Interviewer: The target is a glutaredoxin domain-containing protein from Gemella.

Target sequence: MEYILYFAETCPDTAPFKEKLAELGITYKEVEVMSSLKNFKEFLFVRDTYTQFEGIRGNMKIGIPCLVISESECILELSELTKLK

Starting minibinder: GLMSEESKIILKAFKDLFGVFKDKVKDDEKKQKAIEKGMKKIEEIAKSPKDDEELFEKQKKEEEKLVKFLLNN

Computed backbone of the complex, before any changes:
Amino acid sequence: MEYILYFAETCPDTAPFKEKLAELGITYKEVEVMSSLKNFKEFLFVRDTYTQFEGIRGNMKIGIPCLVISESECILELSELTKLK
Amino acid sequence: GLMSEESKIILKAFKDLFGVFKDKVKDDEKKQKAIEKGMKKIEEIAKSPKDDEELFEKQKKEEEKLVKFLLNN
Repeated sequence: MEYILYFAETCPDTAPFKEKLAELGITYKEVEVMSSLKNFKEFLFVRDTYTQFEGIRGNMKIGIPCLVISESECILELSELTKLK
Repeated sequence: GLMSEESKIILKAFKDLFGVFKDKVKDDEKKQKAIEKGMKKIEEIAKSPKDDEELFEKQKKEEEKLVKFLLNN
């Protein structure tokens, strides 16, 4: 399965997340969530359905960047990316 | 008042994004106030949107304005 990164260029967490992915040699499809309502809704579907977001919904947190690695798993924390190598 | 479920989700997502900015500048009172002002503005925009596209575009514009302020100050 191709990994998918949901991110916004304006989110300050994006740059360090992408830098770590590049360091680890991880490739992914980019979905910039602010580029269109379609991309935004695509991310919101992931945010609404993946269990990793349970602590985020309703807590003043957006949940981006988010690396979707399967139909049921995604990574929200920079420190968790090393698990993929 | 009669927002669609999609419009409520869009508004909440933008408020959460503004919350991320607020956390990143938590020791800067001027930036904190600007973010809070922006949050109030995106809530006001959400009171009478024509549709989800208009809501998204107007809130995106406010997010861009806020980011520009945060980068220049």

Designer: Every structure and binding outcome here comes from a computational prediction rather than a measurement.

Interviewer: What does I9F, in the binder's first helix, do?

Designer: The mutant ranks about level with the starting design, which remains the current lead. Isoleucine rests against target L44, and phenylalanine also reaches target D48, while binder V20 loses contact with target I62. An aromatic ring probably has little to offer an acidic side chain.

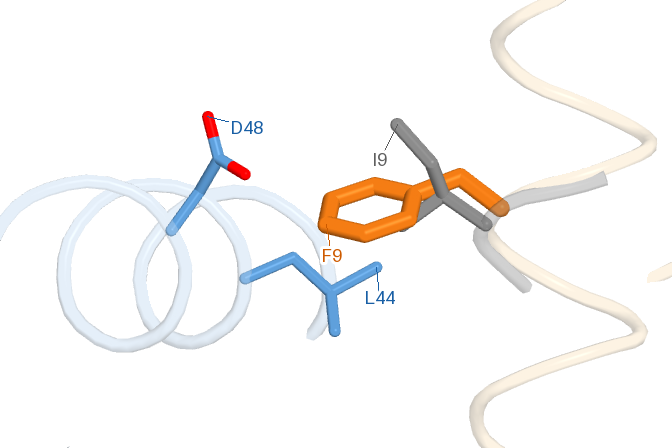
I9F beside target L44 and D48, with the old side chain gray, the new one orange and target residues blue. In every panel, a dashed line is a polar contact in that particular model; only those that persist from model to model count as bonds in the text.

Interviewer: What about K12Q in helix 1 together with D52E in helix 3?

Designer: The pair is computed to be favorable and becomes the current lead. Binder K12 sits near the like charge of target R47, whereas neutral glutamine lies against target G58, and binder D16 gains a hydrogen bond to that glycine's backbone. Either acid at position 52 forms a salt bridge with target K41. Relief of repulsion is plausible, but neither replacement is tested alone.

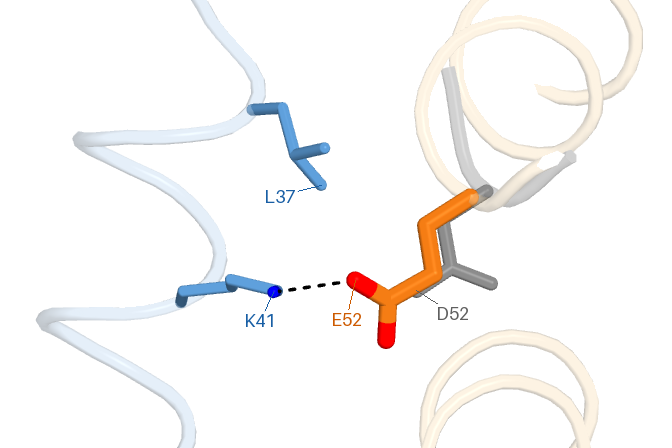
D52E with target L37 and K41.

Interviewer: How do K15V and D16Q, neighbors in helix 1, fare together?

Designer: They rank worse and are dropped. Binder K15 only grazes target M60, and valine makes no lasting contact. Glutamine at 16 still hydrogen bonds to the target's loop backbone, now from M60 to I62, but lacks aspartate's salt bridge with target R47. The missing charge may be the cost, though the two effects cannot be separated.

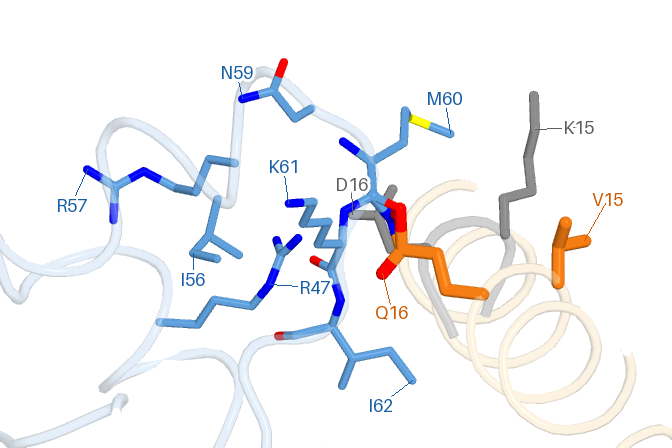
D16Q and K15V with target residues including R47, M60, K61 and I62.

Interviewer: And D16K combined with K60D in helix 3?

Designer: This mutant is strongly disfavored by the calculation, so the current lead stands. In the lead, binder D16 pairs with target R47, and binder K60 hydrogen bonds to the backbone of target M34. The mutant cannot be placed reliably, so its contacts are unknown. Lysine might repel the arginine, and aspartate cannot donate a hydrogen bond as lysine does, so either reversal could contribute.

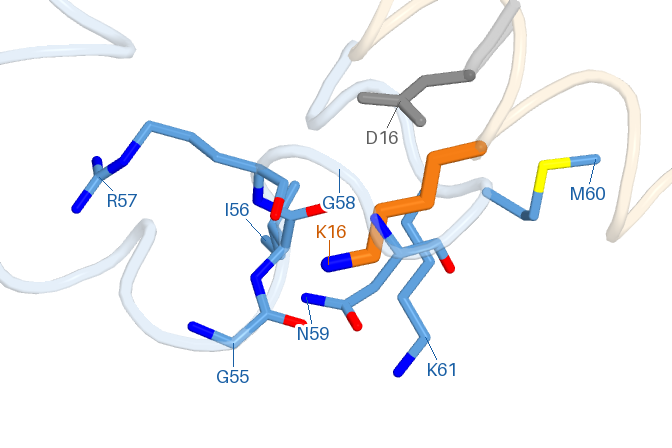
D16K laid onto the earlier design's pose, with target residues G55 through K61.

Interviewer: What happens with F21G in helix 1?

Designer: It is predicted to impair binding and is not kept. The ring only brushes target T10 and P12, but with glycine even that goes, and binder D16, V20 and K24 each lose some packing. The ring may support its neighbors, or flexible glycine may loosen the helix.

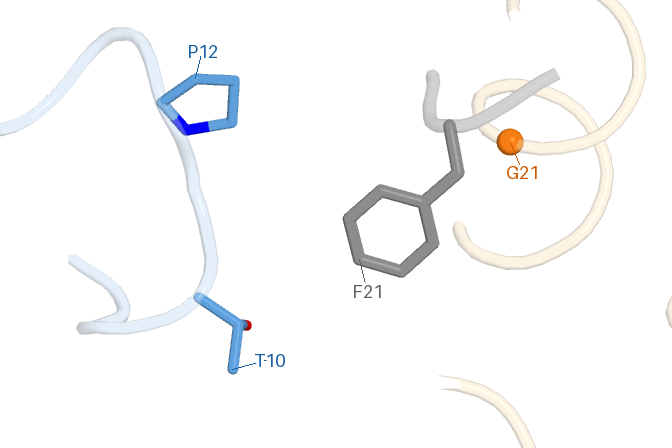
F21G with target T10 and P12.

Interviewer: How about F56M in helix 3?

Designer: The ranking hardly moves, and phenylalanine stays. Its ring lies against target M34, S36, L37 and F40, and methionine retains all but L37. Elsewhere, binder L17 gains target C11 and M34 while binder D16 loses its salt bridge. A flexible hydrophobic chain seems an adequate substitute here.

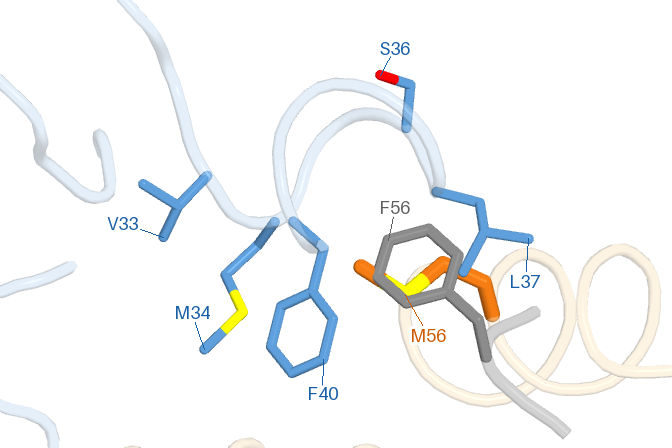
F56M among target V33, M34, S36, L37 and F40.

Interviewer: What does E52M do in the same helix?

Designer: It is computed to be neutral, leaving the current lead in place. Glutamate's salt bridge with target K41 gives way to a glancing contact with target L37. Binder E6 now pairs with that lysine, which may compensate.

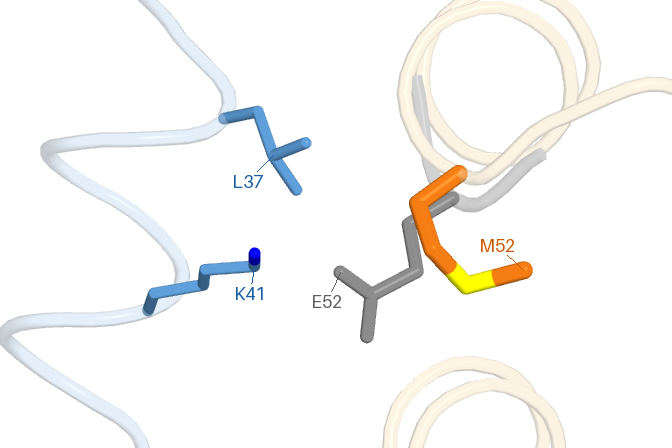
E52M near target L37 and K41.

Interviewer: And F56Y?

Designer: Tyrosine ranks worse and is set aside. It keeps the packing against target S36, L37 and F40, and trades packing against M34 for a hydrogen bond to its backbone. Farther off, binder V20 loses target I62, and binder K24 loses target P12 and D13. Accommodating a hydroxyl in this largely nonpolar patch may disturb the fit elsewhere.

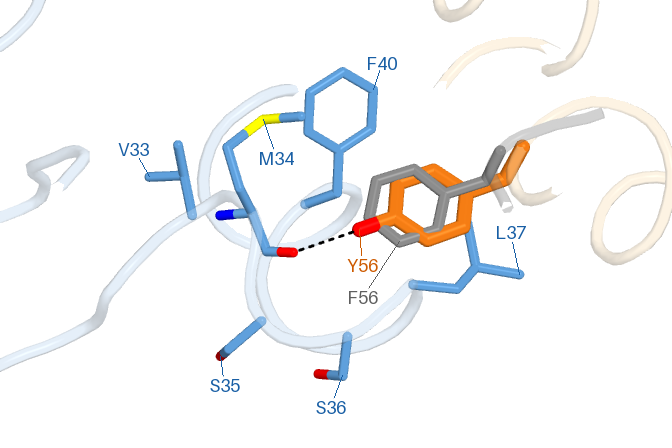
F56Y with target V33 through L37 and F40.

Interviewer: What comes of K24H in helix 1?

Designer: It is predicted to stabilize the complex, and this mutant becomes the current lead. Histidine keeps lysine's contact with target P12 and exchanges the salt bridge to target D13 for a hydrogen bond. Binder V20 moves from target I62 to P12, while binder L17 picks up I62. A ring that can both lie against proline and hydrogen bond may suit this spot.

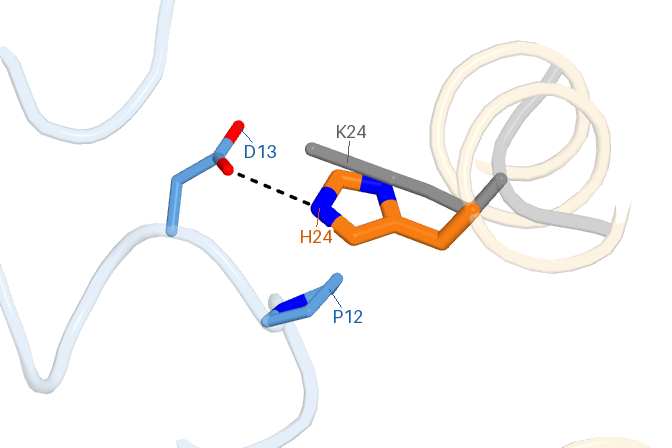
K24H beside target P12 and D13.

Interviewer: How does E63V in helix 3 compare?

Designer: It ranks about the same, so glutamate is retained. Valine gives up the hydrogen bond to target T10 but still touches T10 and M34, and binder E6 gains a salt bridge with target K41. That hydrogen bond appears dispensable.

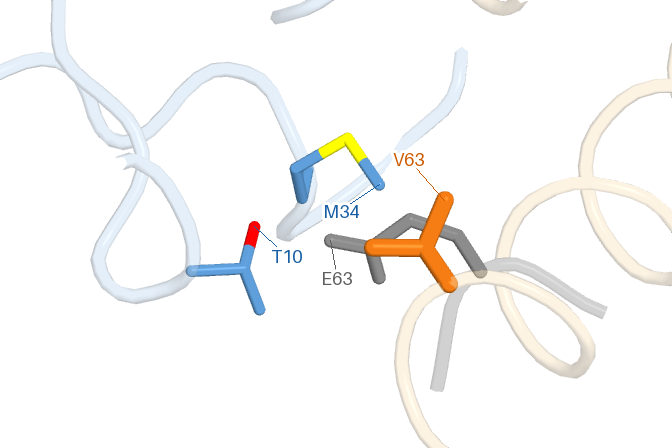
E63V with target T10 and M34.

Interviewer: What about L17F in helix 1?

Designer: It is computed to be highly unfavorable and is discarded. Leucine contacts target I62, and phenylalanine additionally reaches M34 and I64. However, binder Q12, D16 and V20 lose packing against target G58, I62 and P12, respectively. The larger ring probably crowds the interface and unseats its neighbors.

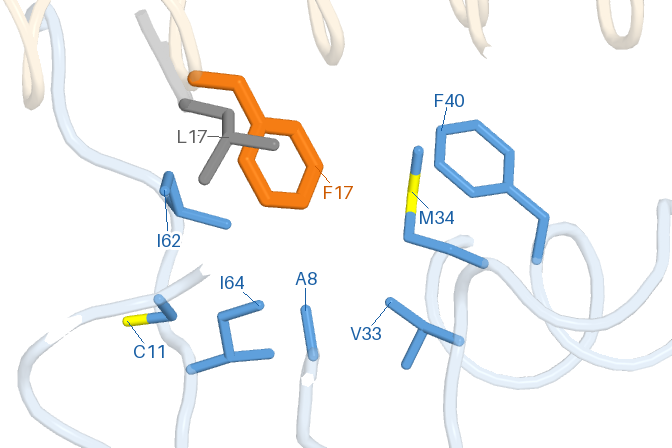
L17F among target residues including C11, M34, F40, I62 and I64.

Interviewer: What does I9K do?

Designer: Lysine is predicted to improve binding and joins the current lead. The contact with target L44 is replaced by packing and a salt bridge with target D48. Phenylalanine also reaches that aspartate without benefit, which suggests that the complementary charge is what matters.

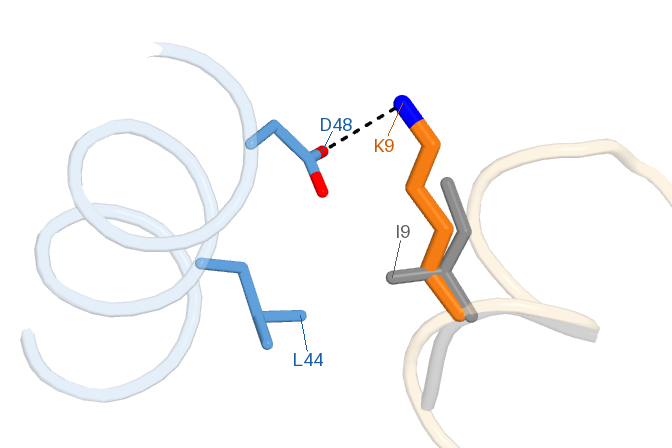
I9K with target L44 and D48.

Interviewer: And K15L, also in helix 1?

Designer: The calculation favors it, so it is carried forward in the current lead. Lysine and leucine both merely skim target M60, and the contacts do not explain the gain.

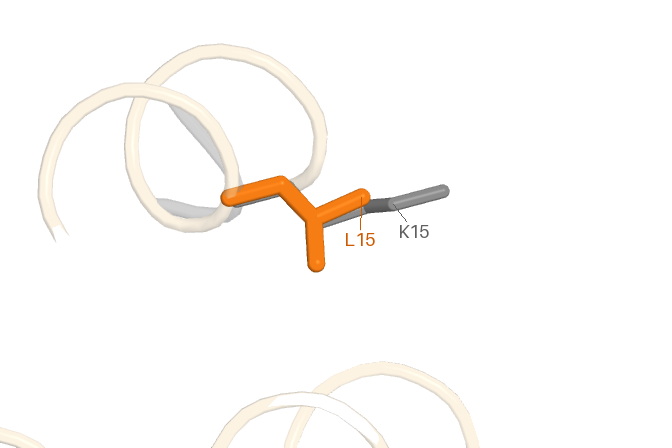
K15L, with no target residue close enough to be drawn.

Interviewer: How does F21W fare?

Designer: It ranks far worse, and phenylalanine stays. In the current lead, binder F21 rests against target P12. Tryptophan keeps that contact and adds a hydrogen bond to the backbone of target T10, but binder H24 loses its bond to target D13, and binder D16 its bond to the backbone of target N59. Given the glycine result too, this position seems to need a side chain of about phenylalanine's size.

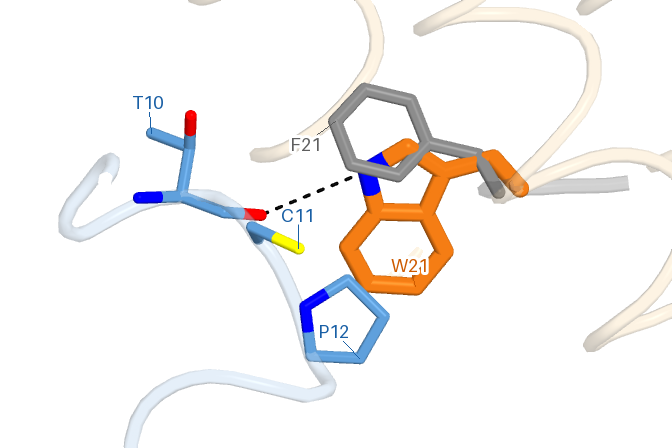
F21W with target T10, C11 and P12.

Interviewer: What about G1S, at the binder's N-terminus?

Designer: Predicted binding is essentially unchanged, as is the current lead. Neither residue in this loop position holds a contact with the target.

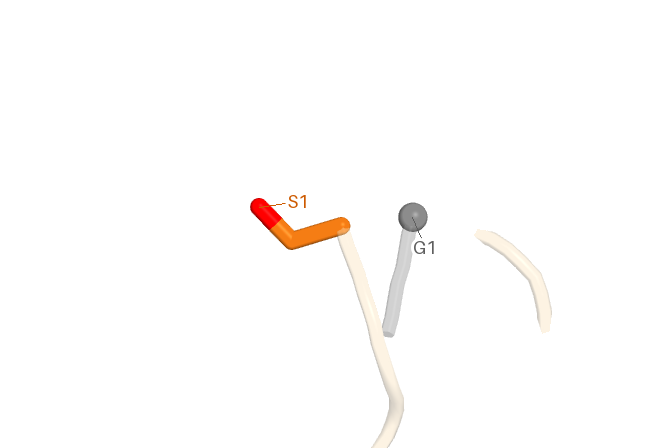
G1S, with no target residue near enough to show.

Interviewer: And Q59L in helix 3?

Designer: The calculation has no clear preference, so glutamine stays. Neither side chain engages the target consistently. Binder D16 loses its hydrogen bond to the backbone of target N59, at no evident cost.

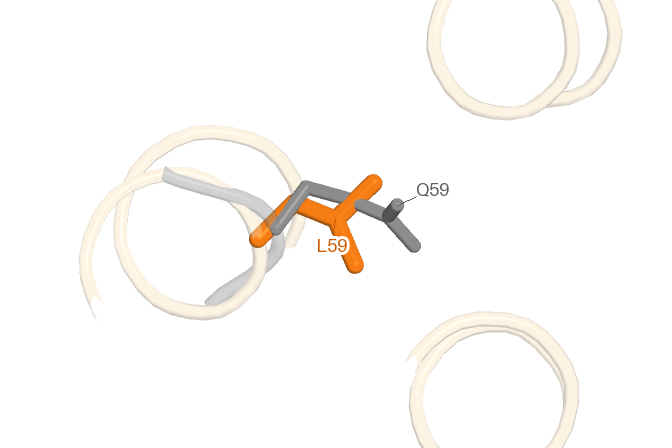
Q59L, with no target residue within drawing range.

Interviewer: What happens with A13G in helix 1 plus E43I in helix 2?

Designer: Together they are predicted to destabilize the complex, and neither is kept. Binder A13 sits against target F40, whereas glycine makes only faint contact with F40 and I62. Binder Q12 and D16 also lose hold of target G58. Position 43 has no persistent target contact either way. Losing alanine's methyl group could weaken both packing and helix, but E43I may contribute too.

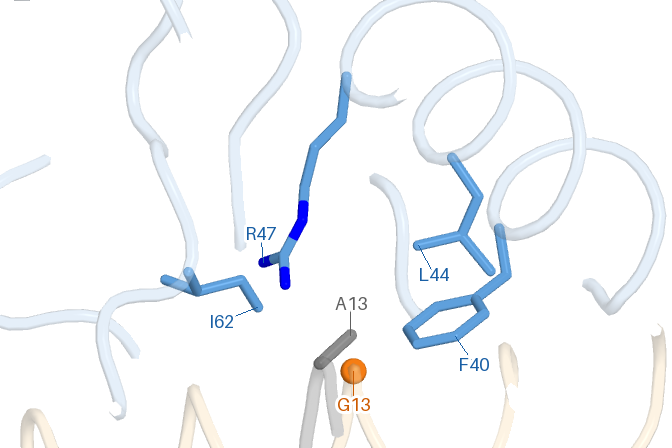
A13G with target F40, L44, R47 and I62.

Interviewer: How do D16Y and F56W do together?

Designer: The mutant is strongly disfavored by the calculation and is not adopted. The binder shifts on the target, and tyrosine touches only target I62, giving up aspartate's salt bridge with R47 and hydrogen bonds to the backbone of G58, N59 and M60. Tryptophan keeps the same partners as binder F56. That points toward position 16, although tryptophan's bulk could also drive the shift.

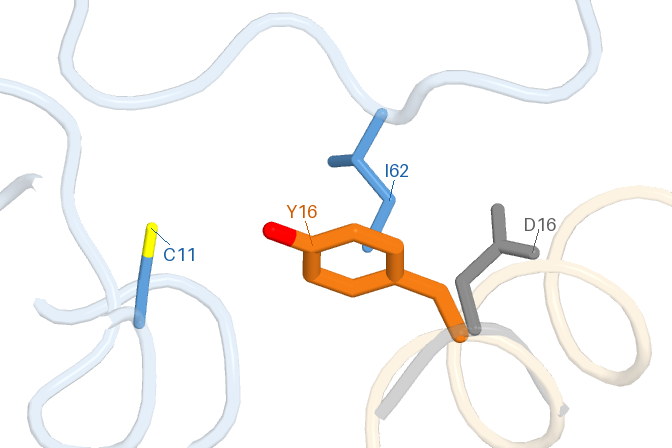
D16Y with target C11 and I62, the old binder laid onto the new pose.

Interviewer: Which design is best overall?

Designer: The one carrying I9K, K12Q, K15L, K24H and D52E. It ranks far better than the start, and its interface is predicted with confidence.

Final sequence: GLMSEESKKILQAFLDLFGVFKDHVKDDEKKQKAIEKGMKKIEEIAKSPKDEEELFEKQKKEEEKLVKFLLNN

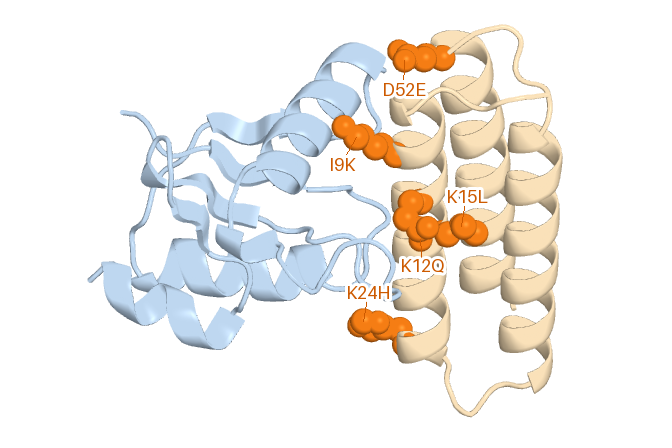
The final complex, with the target pale blue, the binder pale orange and side chains that differ from the start as orange spheres.

Interviewer: What does this target want from a binder?

Designer: The predictions favor a hydrophobic center built from helices 1 and 3. Binder I10, A13, F14 and F56 cover target F40, with F14 and F56 also meeting target M34, and binder L17 meets target I62. Leucine suits position 17, while phenylalanine or methionine serves at 56. Around target P12, they favor binder V20 and F21 alongside a histidine at 24 that bonds to target D13.

Among polar contacts, they favor lysine at 9 for target D48 and aspartate at 16 for target R47 and the nearby loop backbone. Every mutant lacking that aspartate ranks worse, though each carries another replacement. Neutral glutamine at 12 and glutamate at 52 are favored as a pair, and leucine at 15 for no visible reason. Positions 52 and 63 also tolerate the nonpolar residues tried.

The predictions argue against larger side chains at 17 and 21, tyrosine at 56, and glycine at 21 and possibly 13. Several disfavored mutants gain a local contact while losing others, so a replacement is best judged across the whole interface.